# Side-chain changes in a minibinder against CheW

The target was the chemotaxis protein CheW from Cyanobacteriota, from a family of adaptors that couple chemoreceptors to the kinase CheA. The site consisted of β-strands and neighboring loops, with a mix of hydrophobic, polar and charged side chains.

Target sequence: MAQDYFRVRVSGSVQLAVPLNQIETVLQIDRRLICPIPGVPSGLLGVVNRRGILTWVLDLSHFLELEPLSAPPNRKLAAISLIPADSDAVPDKQTSPKSVACIVEELEGIFTPPKIKPIRKRLKSRLRPILVDLAYYENSGIAILNPTALLHTLYTEANPI

Starting minibinder, 79 residues: MSSEEKKIEKIRAKLEEELMDLFDKGEKLGPSMKTKRKLISVFYNYGKPGKPPTPEELREFIKQAKAIVKIAEEEKAAQ

In silico complex, binder last:
């Protein structure tokens, strides 16, 4: 069964595939409009107001312990917004951000990989539930992000604080 | 910036606001995955980094978004 993914370049040469059915939207975020929130994990840059809806802004390269994003000039940051987890993450829904937008270096579009295989390389224990499978496309393997696991890890107070 | 460049920028800004309103409307309708794929593709092509779309390109994106929103409205009405 073929599944659609959105390909992104997170930082440097690192690409990820995000399942399309777990993507809310793709967008551009003006870095200057991000409101920092004290006391959150360091990869969470803050929140933005997207036409009346609060959205967390996550530096995905930082969260995944990759090379830092290139310093953007006055340009907007590319981002992919994930469908909110409806589980027990946030008790008050009206004053809390509903979704998470992951900043990436580049949005690369939708593709349908012909083959998916498990990642066989050893990963840090923190990353194992987040990066389980590879999408094979054009002779290269692209790690598939598990947004549910990412959001769970993010909201269970991972050790970065 | 010339008077002509300022006029073009005002047109672009109005068209971009219209496009964003269409995207918001389509998203709120809760479209099927097939329709959502189309909507995301339009927004991805609009939001590519680099030079801003011309007014002509924006009018084309708006045309595409309107068609997709209409499909999303029809899907919701059929529920």
């Amino acid at each position: 069964m073929a599944q659609d993914y959105f390909r992104v370049r997170v930082s440097g040469s690192v690409q990820l595939a995000v399942p399309l059915n777990q993507i809310e939207t793709v967008l551009q975020i003006d870095r200057r409009l991000i409101c920092p929130i004290p006391g959150v994990p360091s990869g969470l840059l803050g929140v933005v107001n997207r036409r009346g809806i609060l959205t967390w802004v996550l530096d995905l390269s930082h969260f995944l312990e990759l090379e830092p994003l290139s310093a953007p000039p006055n340009r907007k940051l590319a981002a992919i917004s994930l469908i909110p987890a409806d589980s027990d993450a946030v008790p008050d829904k009206q004053t809390s951000p509903k979704s998470v937008a992951c900043i990436v270096e580049e949005l690369e579009g939708i593709f349908t990989p012909p083959k998916i295989k498990p990642i066989r390389k050893r990963l840090k224990s923190r990353l194992r539930p987040i990066l389980v499978d590879l999408a094979y496309y054009e002779n290269s393997g692209i790690a598939i992000l598990n947004p549910t696991a990412l959001l769970h890890t993010l909201y269970t107070e991972a050790n970065p604080i | 910036m010339s008077s002509e460049e300022k006029k073009i920028e005002k047109i672009r800004a109005k068209l971009e606001e219209e496009l964003m309103d269409l995207f918001d409307k389509g998203e709120k309708l809760g479209p099927s995955m097939k329709t959502k794929r189309k909507l995301i593709s339009v927004f991805y092509n609009y939001g590519k980094p680099g030079k801003p779309p011309t007014p002509e390109e924006l009018r084309e994106f708006i045309k595409q978004a309107k068609a997709i929103v209409k499909i999303a409205e029809e899907e919701k009405a059929a529920q």

The effects discussed here are what a structure prediction model anticipates, so both structures and outcomes are computed, and real binding may differ. Each round made one change to the current lead, meaning the best design up to that point, and was judged against it.

## Round 1: Arg37→Leu

Putting leucine in place of Arg37, in the binder's second helix, weakened predicted binding. Neither version could be placed reliably on CheW, so the loss could not be traced to a contact. The starting design remained the current lead.

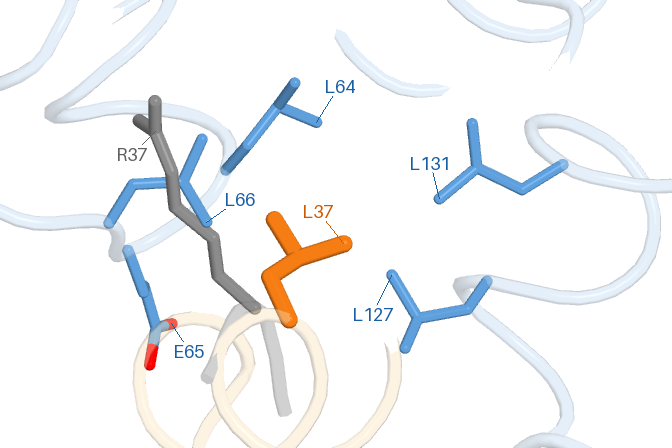
Arg37→Leu, with the old binder laid onto the new pose, the old side chain in gray, the new one in orange, and target Leu64, Glu65, Leu66, Leu127 and Leu131 in blue. Here and below, any dashes link polar atoms that lie close in one sampled model; a bond that most other predictions lack is treated as absent in the text.

## Round 2: Tyr44→Ile

Tyr44→Ile, also in the second helix, left the design about as likely to bind, by the model. It traded an aromatic ring and hydroxyl for a smaller, branched hydrocarbon. The binder's position was uncertain either way, and tyrosine stayed.

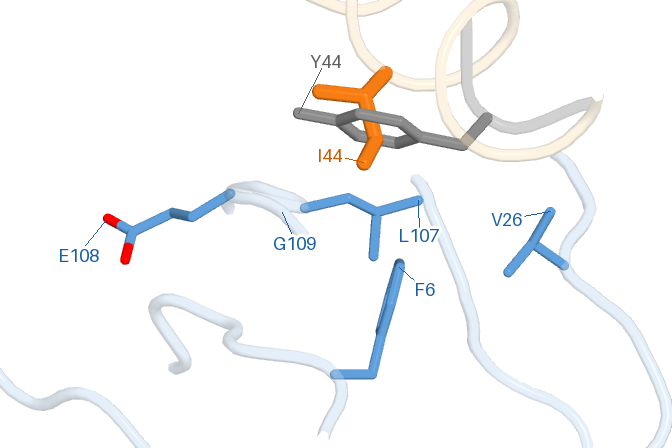
Tyr44→Ile, shown with target Phe6, Val26, Leu107, Glu108 and Gly109.

## Round 3: Asp24→Arg

With Asp24→Arg in the first helix, the design was expected to be a weaker binder. A short, negative side chain became a long, positive one. Repulsion was a possible cause, but neither design had a trustworthy pose to check it against. The change was dropped.

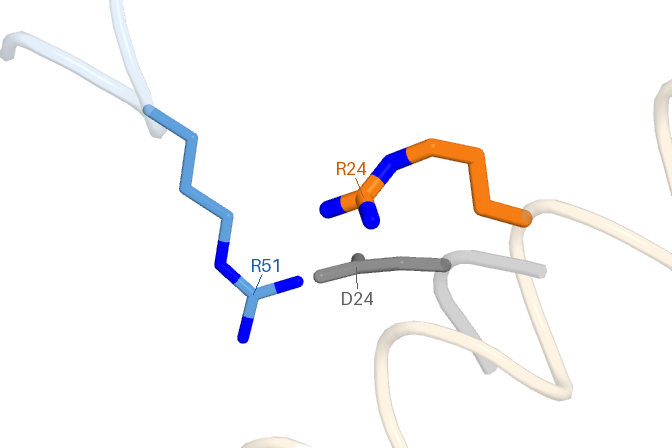
Asp24→Arg, shown with target Arg51.

## Round 4: Asp24→Tyr

Tyrosine in place of the same Asp24 left predicted binding essentially level and was not adopted. No dependable contacts were available. Taken with round 3, this suggested that adding a positive charge here cost more than simply removing the negative one.

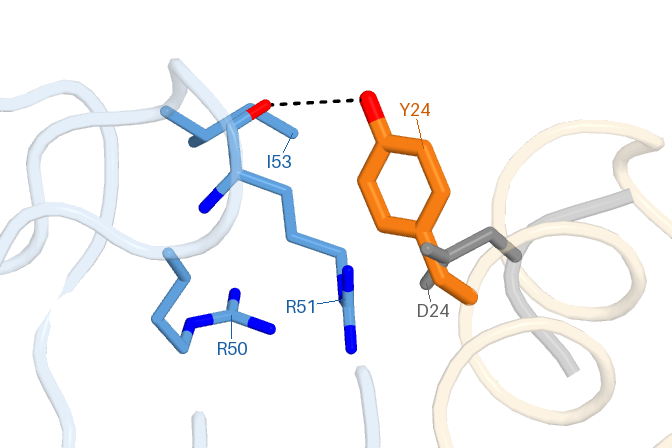
Asp24→Tyr, with Arg50, Arg51 and Ile53 of the target.

## Round 5: Arg37→Ala

Trimming the binder's Arg37 to alanine made it less likely to bind, by the model, so arginine was retained. The docking remained unresolved. Since both a small and a large nonpolar replacement had done worse, arginine's charge or hydrogen bonding probably mattered.

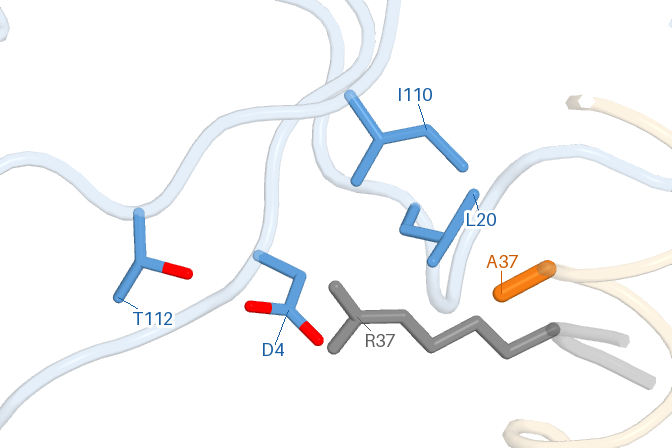
Arg37→Ala, shown with target Asp4, Leu20, Ile110 and Thr112.

## Round 6: Met33→Leu

Predicted binding hardly moved with Met33→Leu in the second helix. The swap was conservative, as both side chains are hydrophobic and similar in size. Neither gave a well-defined complex, and methionine stayed.

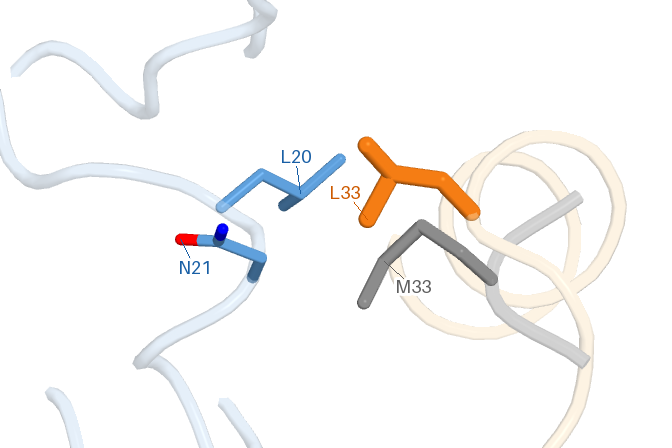
Met33→Leu, with Leu20 and Asn21 of the target.

## Round 7: Lys36→Asp

Lys36→Asp, in the second helix, gave weaker predicted binding and was discarded. It reversed the charge and replaced a long hydrogen-bond donor with a short acceptor. Without a reliable placement for either design, those effects could not be separated.

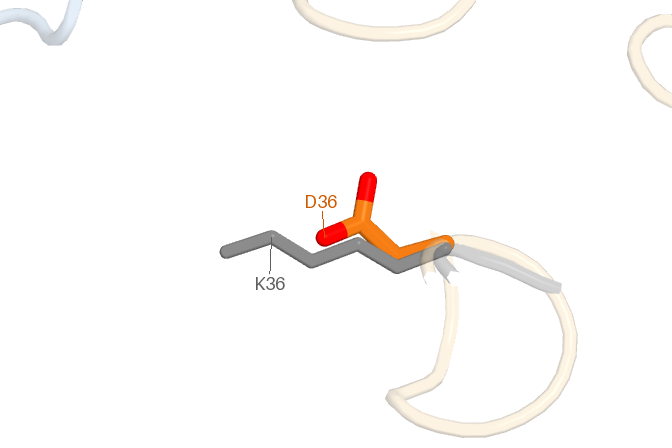
Lys36→Asp, with the old binder laid onto the new pose and no target residue near enough to draw.

## Round 8: Glu17→Gly

After Glu17→Gly in the first helix, the design was expected to bind about as well as before. Glycine removed an acidic side chain and generally makes a helix less stable, but no penalty showed while both poses were uncertain. Glutamate was kept.

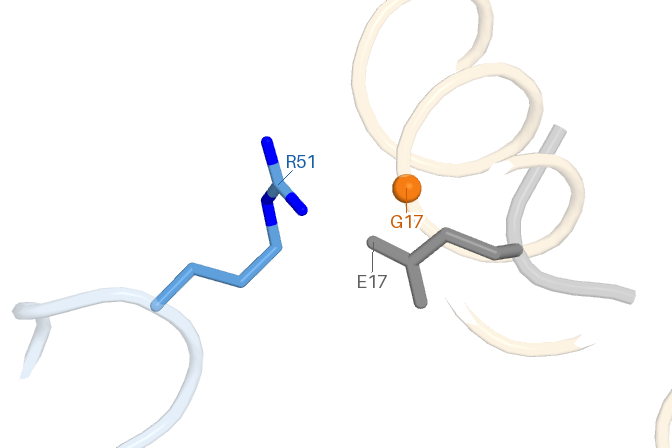
Glu17→Gly, shown with target Arg51.

## Round 9: Asp21→Leu

Asp21→Leu, one turn further along, made no real difference to predicted binding. Exchanging an acid for a helix-friendly hydrophobic residue still left the binder without a settled position on CheW, and the change was not kept.

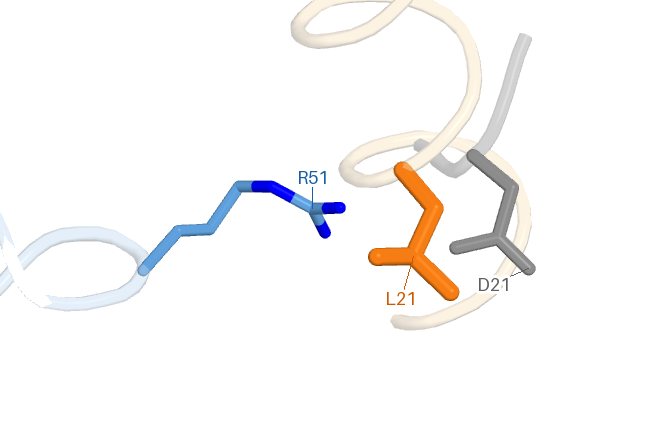
Asp21→Leu, with Arg51 of the target.

## Round 10: Met20→Asp

By the model, Met20→Asp in the first helix left the design neither more nor less likely to bind. Burying a charge in place of methionine would usually be costly, but there was no credible interface in which to judge burial. The starting design was still the current lead.

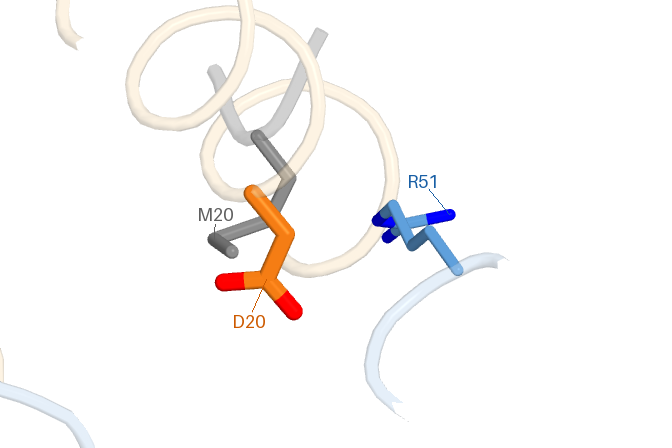
Met20→Asp, shown with target Arg51.

## Round 11: Gly47→Leu

Gly47→Leu, in the second helix, made predicted binding far stronger. Where the glycine design had no dependable pose, the binder's new Leu47 rested against target Val26, Leu27 and Gln28, consecutive residues of one strand.

Leucine probably supplied a hydrophobic anchor that glycine, having no side chain, could not. It may also have steadied the helix. This variant became the current lead.

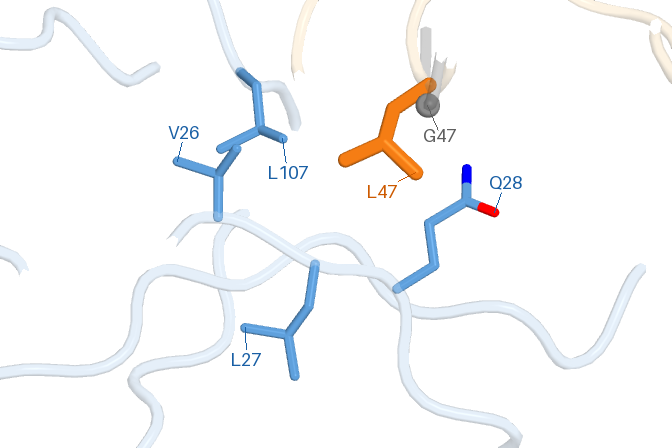
Gly47→Leu, shown with target Val26, Leu27, Gln28 and Leu107.

## Round 12: Gly50→Glu

The design carrying Gly50→Glu, in a binder loop, was expected to be a stronger binder. Neither residue touched CheW consistently in this comparison, so direct contacts did not explain the gain. A less flexible loop or longer-range electrostatic attraction might have contributed. Glu50 was carried forward with Leu47.

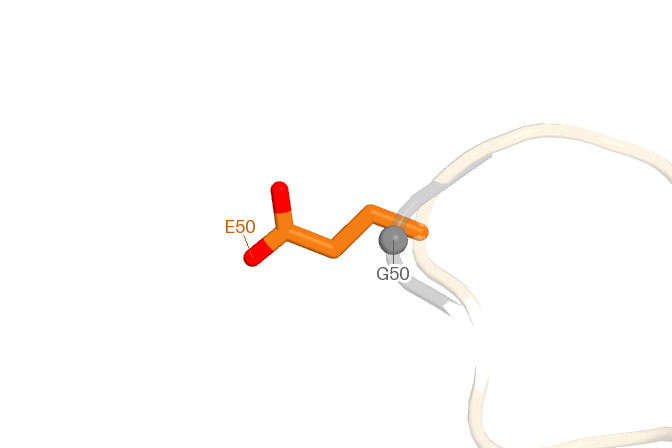
Gly50→Glu, with no target residue close enough to be drawn.

## Round 13: Leu47→Asn

Leu47→Asn made the design far less likely to bind, by the model. Asparagine lay against target Gln28 and hydrogen-bonded to it, but gave up leucine's contacts with target Val26 and Leu27.

The interface also shifted elsewhere. Binder Ile40 and Phe43 gained contact with target Val26 and Leu27, respectively, and binder Tyr44 formed a hydrogen bond to the backbone of target Glu108. Meanwhile, binder Met20 and Arg37 lost their packing against target Arg51 and Asp4, and binder Lys36 lost its hydrogen bond to the backbone of target Leu20.

The new contacts apparently could not make up for the lost ones. Because the two side chains are broadly similar in shape, leucine's hydrophobicity was the likely difference. Leu47 stayed.

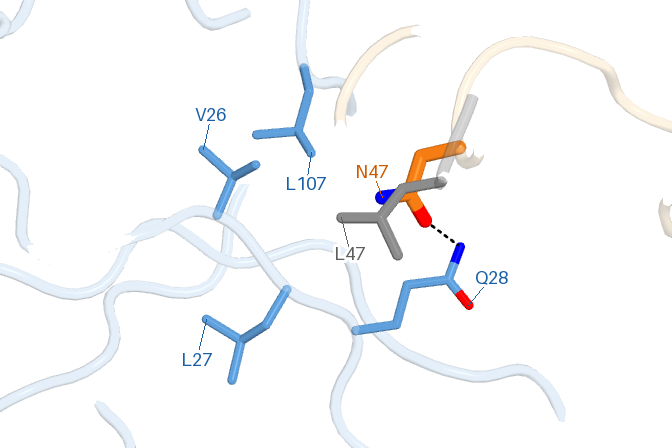
Leu47→Asn, with Val26, Leu27, Gln28 and Leu107 of the target.

## Round 14: Tyr44→Ile

Repeated on the current lead, Tyr44→Ile made predicted binding much weaker. The tyrosine had nestled against target Phe6, Leu107, Glu108 and Gly109, with a hydrogen bond to the Leu107 backbone. Isoleucine lacked both the reach and the hydroxyl, and the binder could no longer be placed with confidence. Tyrosine was retained.

The same change had been neutral in round 2, probably because that design had no settled interface to lose. A neutral result in a poorly docked design can therefore hide an important residue.

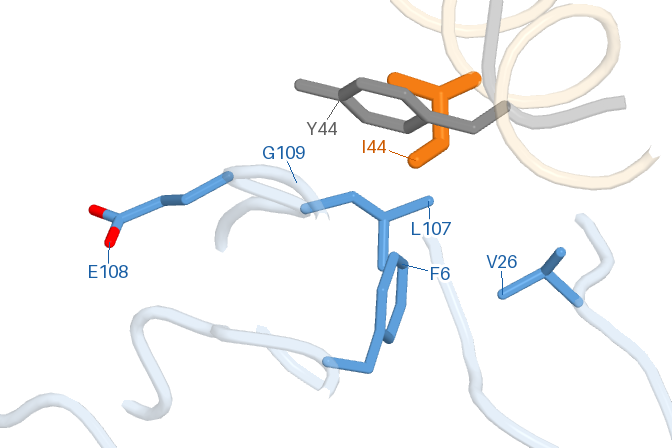
Tyr44→Ile, with Phe6, Val26, Leu107, Glu108 and Gly109 of the target.

## Round 15: Glu27→Arg

The model rated the design more likely to bind with Glu27→Arg in the first helix. The binder's glutamate had sat against target Glu24, bringing negative charges together. Arginine kept that contact, although it came near the like charge of target Arg50. Relief of the repulsion between the acids plausibly outweighed this drawback, and Arg27 joined the current lead.

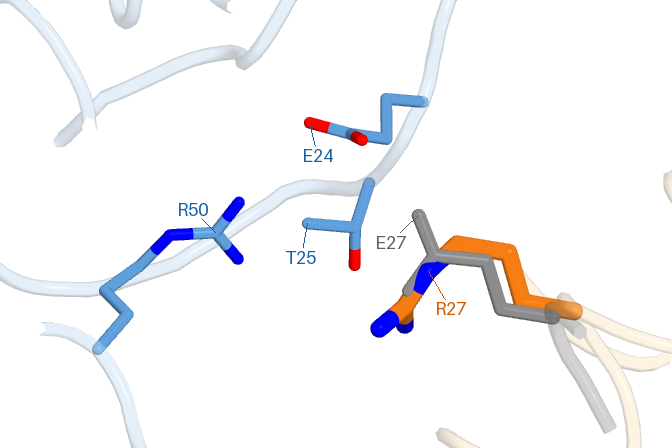
Glu27→Arg, shown with target Glu24, Thr25 and Arg50.

## Round 16: Glu17→Tyr

Glu17→Tyr left predicted binding about the same. The binder's glutamate had formed a salt bridge with target Arg51, which tyrosine only grazed. Binder Arg27 also no longer sat close to target Arg50. That may have offset the loss, or the salt bridge may have contributed little, as is common for exposed ion pairs. The change was not adopted.

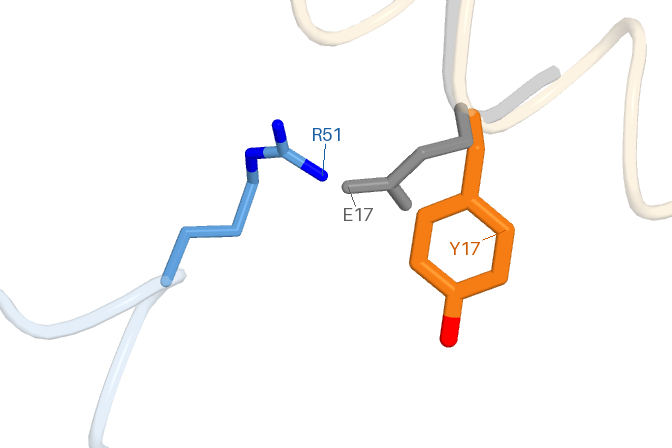
Glu17→Tyr, shown with target Arg51.

## Round 17: Phe43→Lys

Predicted binding was stronger with Phe43→Lys in the second helix. Phenylalanine had simply leaned on target Val26. Lysine preserved that contact and added hydrogen bonds to target Thr25 and the Val26 backbone, while the close approach of binder Arg27 to target Arg50 disappeared.

Lysine seemed to suit this partly polar strand because its hydrocarbon stem could pack while its amino group donated hydrogen bonds. Lys43 was carried forward.

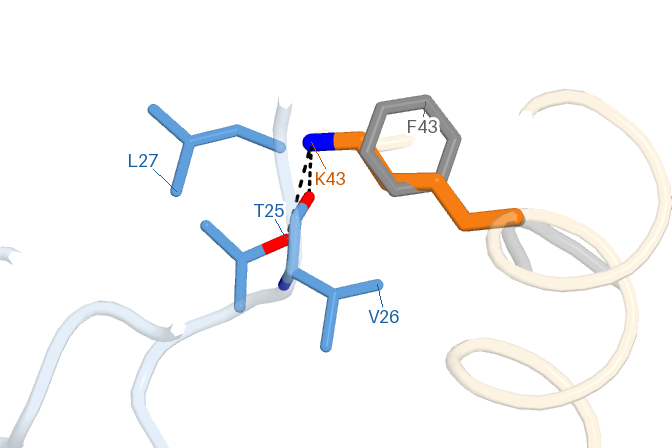
Phe43→Lys, with Thr25, Val26 and Leu27 of the target.

## Round 18: Met20→Leu

With Met20→Leu, the design was expected to be neither a stronger nor a weaker binder. Both side chains lay against target Arg51, suggesting that this contact did not depend on methionine's exact shape. The current lead kept Met20.

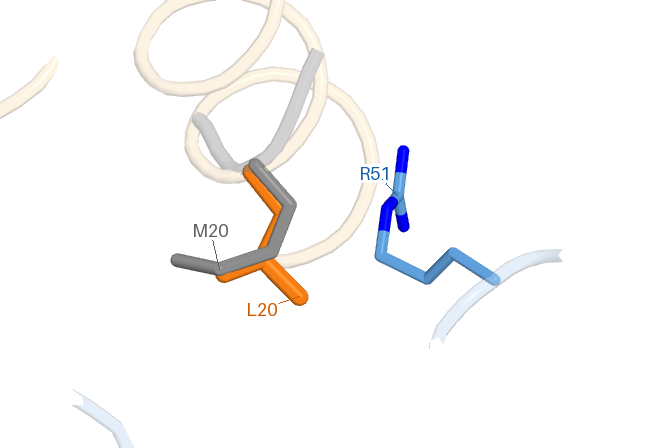
Met20→Leu, shown with target Arg51.

## Gly47→Leu/Gly50→Glu/Glu27→Arg/Phe43→Lys

The best design overall came from round 17 and combined these four changes. It was expected to be a far stronger binder than the starting design, and its interface was predicted with confidence.

Final sequence: MSSEEKKIEKIRAKLEEELMDLFDKGRKLGPSMKTKRKLISVKYNYLKPEKPPTPEELREFIKQAKAIVKIAEEEKAAQ

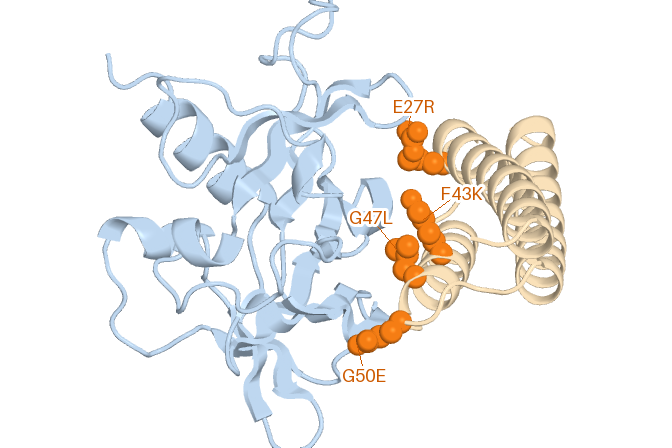
The whole final complex, with the target in pale blue, the binder in pale orange and the side chains that differ from the start as orange spheres.

## What CheW wanted from a binder

Above all, the predictions favored a second helix with hydrophobic leucine at position 47, against target Val26 to Gln28, and tyrosine at 44, against target Phe6 and Leu107 to Gly109. Binder Ile40, never varied, extended this packing over target Phe6, Leu20, Val26 and Ile110. Binder Met33 touched target Leu20 and Asn21.

Around that core, the model preferred long, positive side chains able to donate hydrogen bonds. Binder Lys43 bonded to target Thr25 and Val26, and binder Lys36 reached the backbone of target Leu20 and Ile23. Binder Arg37 formed a salt bridge with target Asp4 and a hydrogen bond to target Thr112. These final contacts offered a plausible reason for the early losses at binder positions 36 and 37.

On the first helix, matching charges appeared to matter. Binder Glu17, Asp21 and Asp24 all formed salt bridges with target Arg51, against which methionine or leucine at binder position 20 packed about equally well. Single uncharged replacements of the acids were tolerated, although only Glu17 was tested in a well-placed binder. Arginine was favored over glutamate at binder position 27, facing target Glu24. In the loop, binder Glu50 paired with target Arg75 in the final complex, a contact not evident when that change was made.

The predictions argued against glycine or asparagine at binder position 47, losing the tyrosine at 44, nonpolar residues at 37, an acid at 27 or 36, and a positive charge at 24.